The target was an HTH arsR-type domain-containing protein.

Target sequence: MARTTKTARTLEHPEVADFNLDTVMSALADPIRRQILTQLADGHDDQSCIAFDLPVSKSTSTHHFRVLREAGLIHQRYEGTSIFSTLRDEEMESRFPGLLVAVLNAQRAVAPEKFETALKGV

Starting minibinder sequence: MRSEEDFSREELDRWEEALEDALRIMTELYREEGSLDSEAYKRFRSAFRRMLREVERMRRALA

Here is the predicted structure of the unmutated complex.
Amino acid sequence: MARTTKTARTLEHPEVADFNLDTVMSALADPIRRQILTQLADGHDDQSCIAFDLPVSKSTSTHHFRVLREAGLIHQRYEGTSIFSTLRDEEMESRFPGLLVAVLNAQRAVAPEKFETALKGV
Amino acid sequence: MRSEEDFSREELDRWEEALEDALRIMTELYREEGSLDSEAYKRFRSAFRRMLREVERMRRALA
Repeated sequence: MARTTKTARTLEHPEVADFNLDTVMSALADPIRRQILTQLADGHDDQSCIAFDLPVSKSTSTHHFRVLREAGLIHQRYEGTSIFSTLRDEEMESRFPGLLVAVLNAQRAVAPEKFETALKGV
Repeated sequence: MRSEEDFSREELDRWEEALEDALRIMTELYREEGSLDSEAYKRFRSAFRRMLREVERMRRALA
């Protein structure tokens, strides 16, 4: 009985009023995180983290989702043993008009492999 | 010879426009919210400017 509250997985999400522009921009600066957001916007909304096909390890993917959640770009919830992600696009649009759409449009304008090649200079 | 990019001129133009729009919106937001001296803003701006230089290079390669 008492142990269920101890093991509860509480996922912290910022309120819209607390969205921070620097935090959001830092989250958007990473191409993997932009790929996650594009997939959510393009029909992977409300998807388990395992459903995403990302070119990084599982532990690295978990880090990326945490950064997105803490920035307010996604909402995550547990359902059984799975964690599901949804895009907080309306809230992000209300706080930072045009920002998310512009970044995703730039990401969509190039195929993922061509986008990575364009950034290989790092 | 396989074309590794397969970017058309139209695709490159669309990509450039999207990048410039994103830079403009980011700059307006930072002007309204705080300082254009933010390290996060500068870092993102630099990444997008680098992508714009790659678009220009790819467009010249089509000529």

All structures and binding outcomes described here were predicted by computation, and none was measured experimentally.

The first variant, A22R, replaced an alanine in binder helix 1 that lay against target A102. It ranked far worse than the starting design and could not be placed reliably on the target. A long, charged arginine probably did not fit where a methyl group had allowed two helices to approach closely.

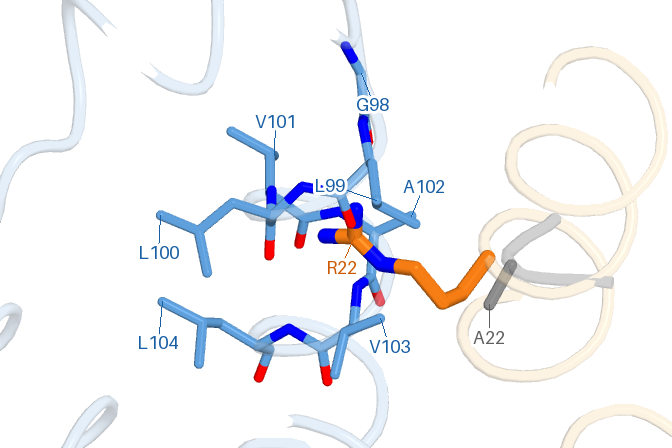
A22R overlaid on the earlier pose, with the old side chain gray, the new one orange and target residues G98 to L104 blue. Here and below, any dashes link polar atoms that lie close in one sampled model; the text goes by what most predictions agree on, which may be fewer bonds.

A18R/A22Y/Y30E/F44Y changed both helices. Binder A18 and A22 had met target A106 and A102, respectively. Binder Y30 had touched target L21 and M25 and hydrogen-bonded to D22, while binder F44 had covered target M25, L28, A29 and V103. Predicted affinity decreased sharply, and no dependable complex emerged. Added charge and bulk likely suited this mostly nonpolar surface poorly, though no single mutation could be blamed.

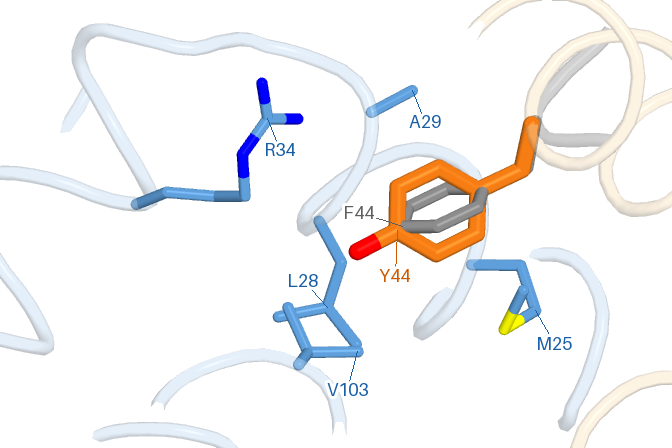
F44Y overlaid on the earlier pose, near target M25, L28, A29 and V103.

In L19K/Y30F/E33D/E54H, binder Y30 lost the hydroxyl that bonded to target D22, and binder E33, which formed a salt bridge with target R95 and touched F96, was shortened. Binder L19 had only grazed target A106, and binder E54 had no lasting contact. The variant ranked far worse, with its placement uncertain. Disruption of the polar pairings was one possible cause.

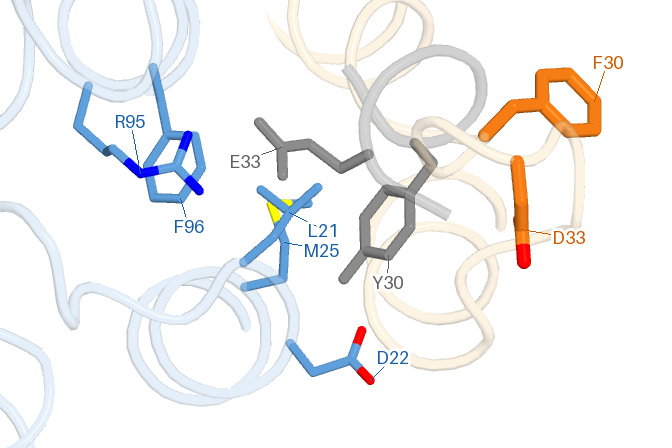
Y30F/E33D overlaid on the earlier pose, near target D22, R95 and F96.

L19R changed only the helix 1 leucine that grazed target A106. A large decrease in predicted affinity followed, leaving no trustworthy binding geometry. So faint a contact did not explain the loss, although the leucine may have supported the binder's own fold.

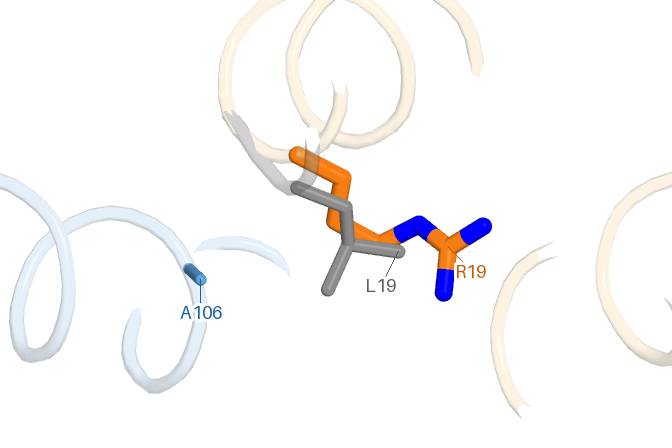
L19R overlaid on the earlier pose, beside target A106.

A18L/Y30F enlarged the alanine facing target A106 and removed the hydroxyl directed at target D22. This pair ranked far worse and gave no convincing complex. Crowding, the missing hydrogen bond or both could have been responsible.

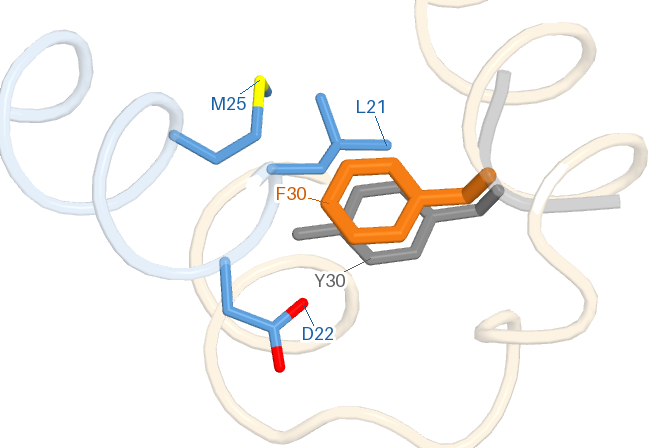
Y30F with target L21, D22 and M25.

E4Q/A22M/I25T/R50N altered binder A22 and I25, which rested on target A102 and G98, respectively. Binder E4 had no regular partner, and binder R50 only brushed target V122. Predicted affinity decreased steeply, and the binding mode was unresolved. A larger residue at binder position 22 was again a plausible cause, as was the smaller, more polar threonine at 25.

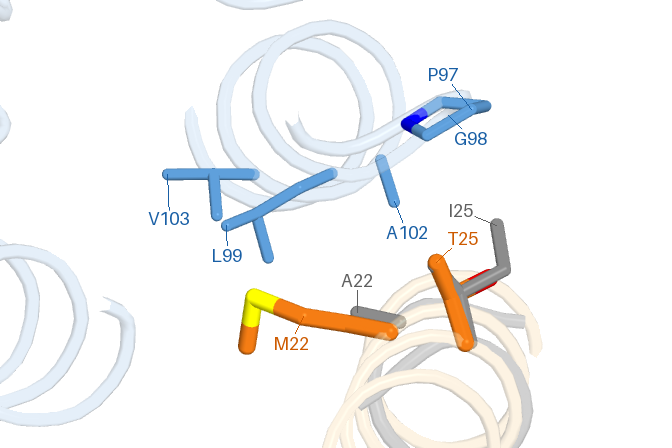
A22M/I25T with target G98, L99 and A102.

M26H exchanged a helix 1 methionine that leaned on target M25. The variant ranked far worse, without a reliable bound arrangement. The polar imidazole was presumably a poor partner for this hydrophobic patch.

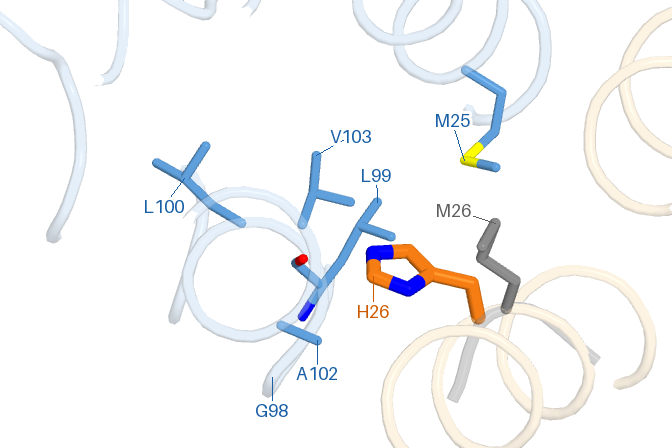
M26H overlaid on the earlier pose, near target M25, L99 and V103.

In helix 2, F48I replaced the ring that contacted target A106. Predicted affinity decreased. The isoleucine kept no consistent contact with the target, suggesting that it was too short to span the gap.

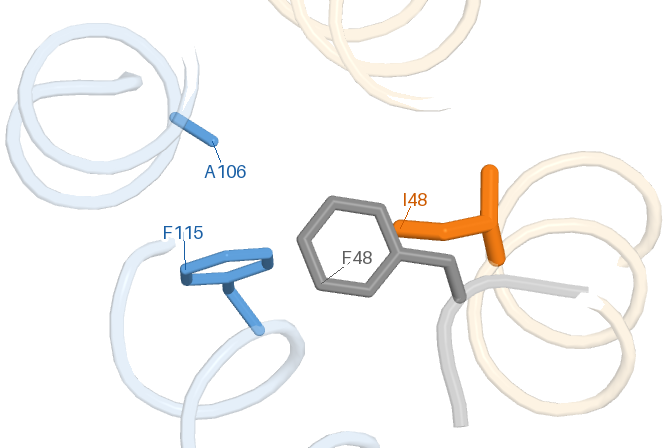
F48I with target A106 and F115.

A22W/L29G put an indole opposite target A102 and removed a leucine nestled among target L21, F96 and L99. It ranked far worse, and its position on the target was indeterminate. The mutations probably crowded one site while emptying another.

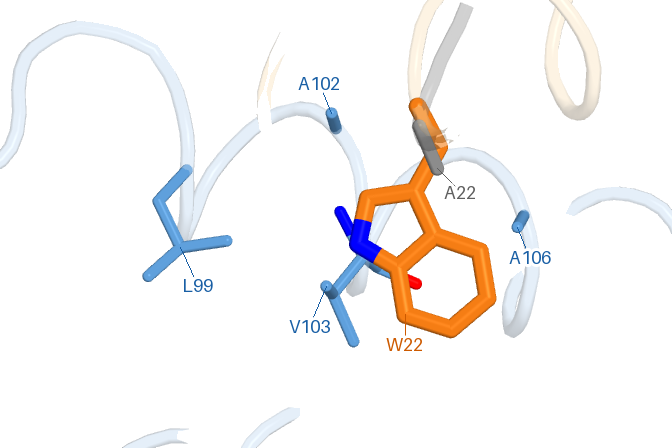
A22W overlaid on the earlier pose, near target L99, A102, V103 and A106.

E54Q neutralized a helix 2 glutamate that had no persistent target partner. Predicted affinity decreased greatly, and no credible pose was found. The starting contacts offered no explanation.

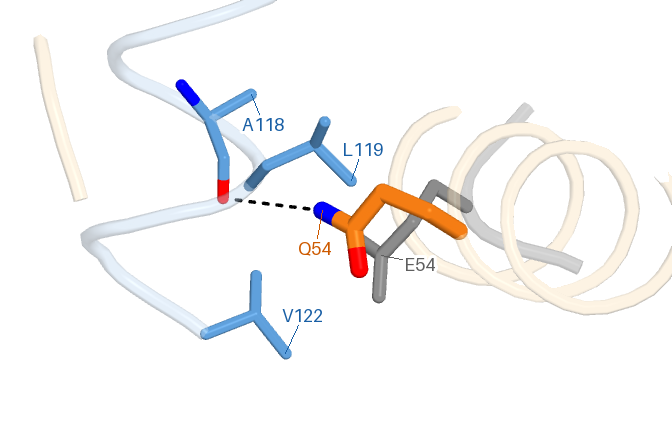
E54Q with target A118, L119 and V122.

E5R reversed a charge in the binder's N-terminal loop, at a residue without stable target contact. It ranked worse, so the starting design remained the best design so far. The arginine just reached target E113, a marginal contact that did not account for the decline.

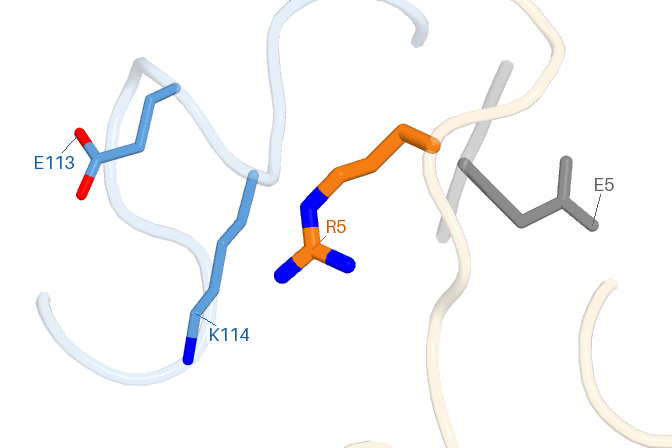
E5R with target E113 and K114.

F44L substituted a smaller, aliphatic side chain for the helix 2 ring lying on target M25, L28, A29 and V103. The variant ranked far better and became the best design so far. The leucine retained target M25, L28 and A29 but gave up V103. Elsewhere, binder W15 gained a hydrogen bond to the backbone of target A106, binder L19 closed onto that same residue, and binder R43 reached target A29. Leucine may have let both helices seat more snugly.

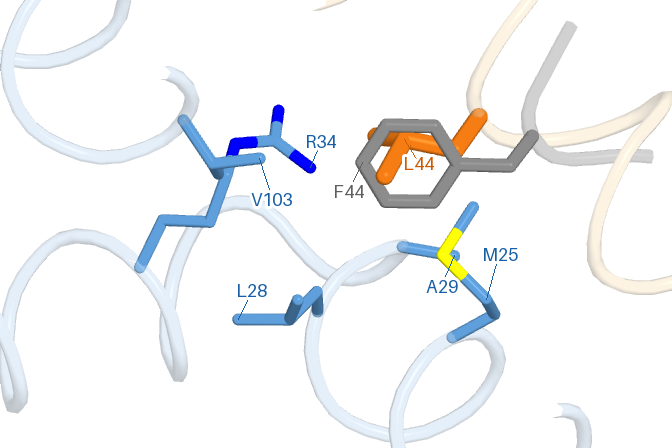
F44L with target M25, L28, A29 and V103.

S3R/E4A/L29H/A40G was added to that design. Binder loop residues S3 and E4 had no steady partners. Binder L29 had touched target F96 and L99, and binder A40, in helix 2, had met target D22, M25 and S26. Predicted affinity increased, and all four mutations were carried forward.

Binder H29 lay against target L21, F96 and P97 and hydrogen-bonded to the P97 backbone, while the backbone of binder G40 bonded to target D22. Binder I25 moved from target G98 to A102, and binder Y41 gained target M25, though binder M26 and Y30 lost their packing on target M25 and L21, respectively. Histidine may have suited the target loop, whose backbone was free to bond, but its contribution was not isolated.

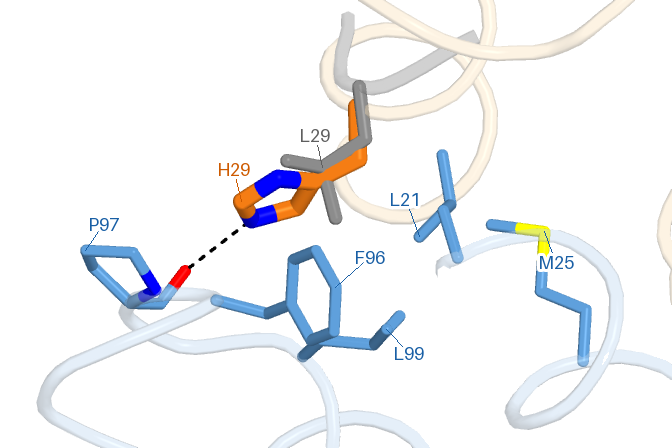
L29H with target L21, F96, P97 and L99.

F48L trimmed a binder ring that now touched target R34, V103 and A106. The ranking was essentially unchanged, and the mutation was not kept. The leucine only skimmed target A106, but binder I25 and M26 regained target G98 and M25, respectively, perhaps offsetting the loss.

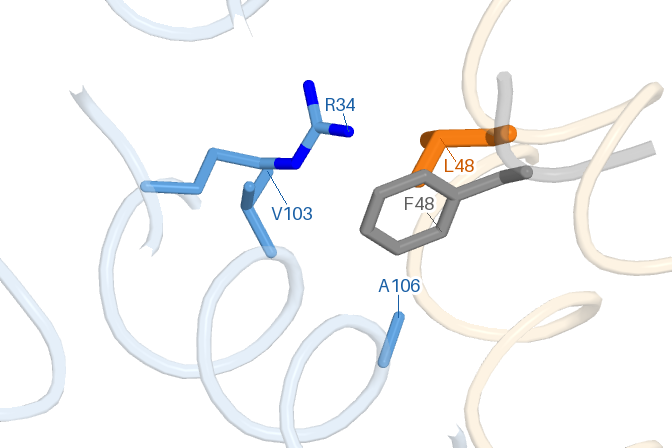
F48L with target R34, V103 and A106.

L44F restored the original ring where leucine lay on target M25, L28 and A29. It ranked far worse than the best design so far. The ring reached target V103 but left A29. Binder M26 and Y30 recovered contacts, including the tyrosine's bond to target D22, whereas binder G40, Y41 and F48 lost their respective contacts with target D22, M25 and V103. Phenylalanine had now trailed leucine in two backgrounds, possibly because its shape seated helix 2 less well.

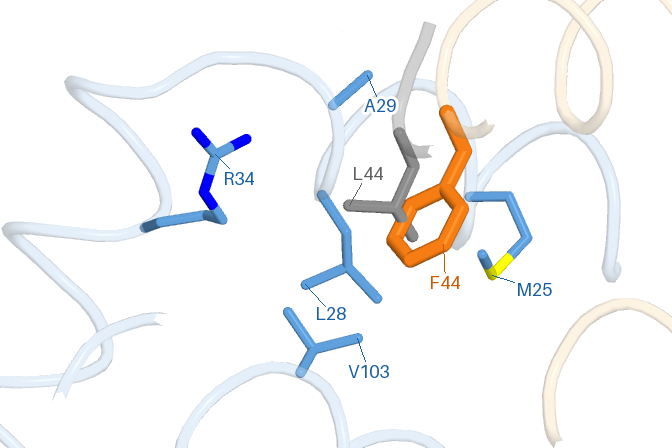
L44F with target M25, L28, A29 and V103.

L19T/Y41D replaced binder residues that rested on target A106 and M25, respectively. Predicted affinity decreased, and the pair was dropped. Both new side chains made only glancing contact, although binder I25 picked up target L99 and binder M26 regained target M25. The shorter, polar replacements probably covered these nonpolar spots less effectively.

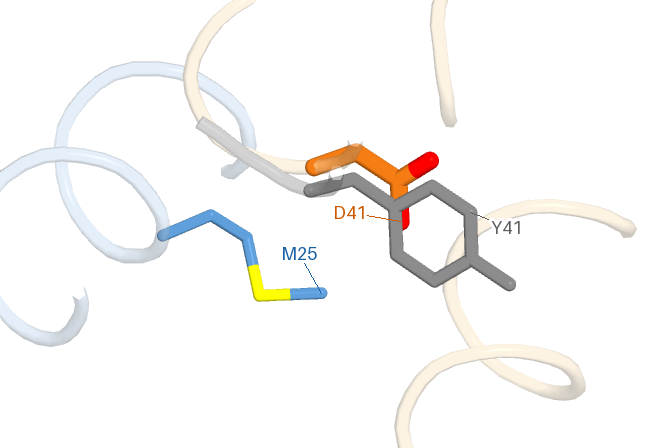
Y41D beside target M25.

M26F/L44W placed an aromatic residue in each helix. Binder M26 had been in loose contact with target M25 and L99, and binder L44 had sat on target M25, L28 and A29. The variant ranked better and was adopted.

Binder F26 pressed on target M25. Binder W44 kept the leucine's partners, extended to target V103, L119 and V122, and hydrogen-bonded to the backbone of target M25. The pose shifted: binder W15, L19 and I25 gained target K114, V110 and G98, respectively, while binder A18 and L19 left target A106 and binder G40 lost its bond to target D22. Size alone therefore seemed unlikely to explain phenylalanine's poor showing at position 44. The indole offered both longer reach and a hydrogen-bond donor, although its effect could not be separated from that of M26F.

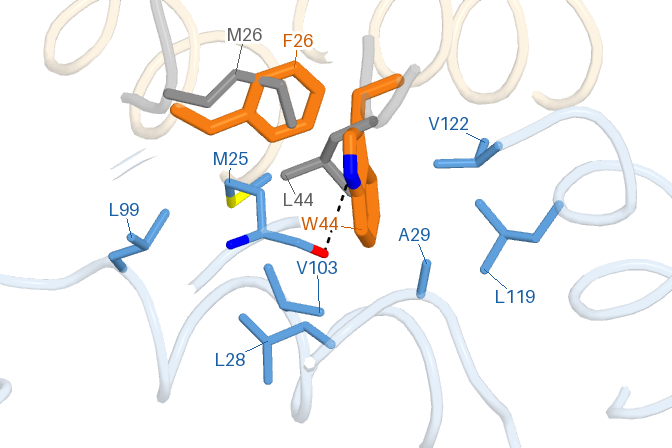
M26F/L44W with target M25, L28, A29, V103, L119 and V122.

This design, S3R/E4A/M26F/L29H/A40G/F44W relative to the start, was the best overall. It ranked far better than the starting design, and its interface was predicted with confidence.

Final minibinder sequence: MRRAEDFSREELDRWEEALEDALRIFTEHYREEGSLDSEGYKRWRSAFRRMLREVERMRRALA

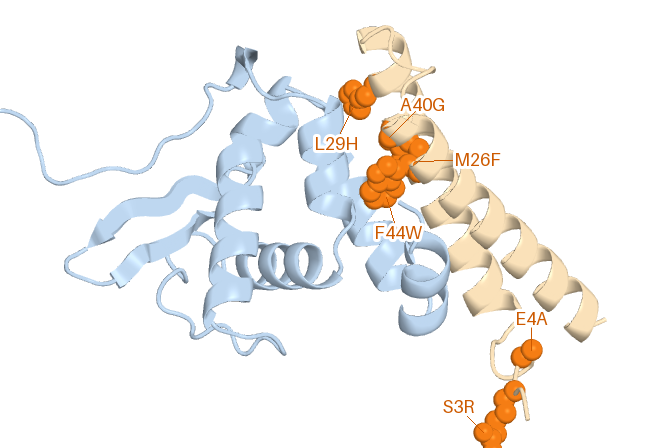
The final complex, with the target pale blue, the binder pale orange and the mutated side chains as orange spheres.

The predictions favored a binder that covered the hydrophobic surface around target M25, L28 and A29. Binder position 44 had the clearest effect: leucine outranked phenylalanine, and tryptophan paired with F26 ranked better still. Along binder helix 1, the favored design kept a small A22 and a nonpolar I25 against target A102, H29 bonded to the backbone of target P97, and hydrophobic W15 and L19 on target V110. At binder position 48, phenylalanine or leucine served about equally well.

Polar pairs accompanied this packing, joining binder Y30, E33 and E54 to target D22, R95 and K114, respectively, in the final complex. The single mutations that the predictions penalized were arginine at binder positions 5, 19 or 22, histidine at 26, a return to phenylalanine at 44, isoleucine at 48 and glutamine at 54. Every variant that enlarged binder A18 or A22, or replaced binder Y30, also ranked far worse, although most of that evidence came from combined mutations.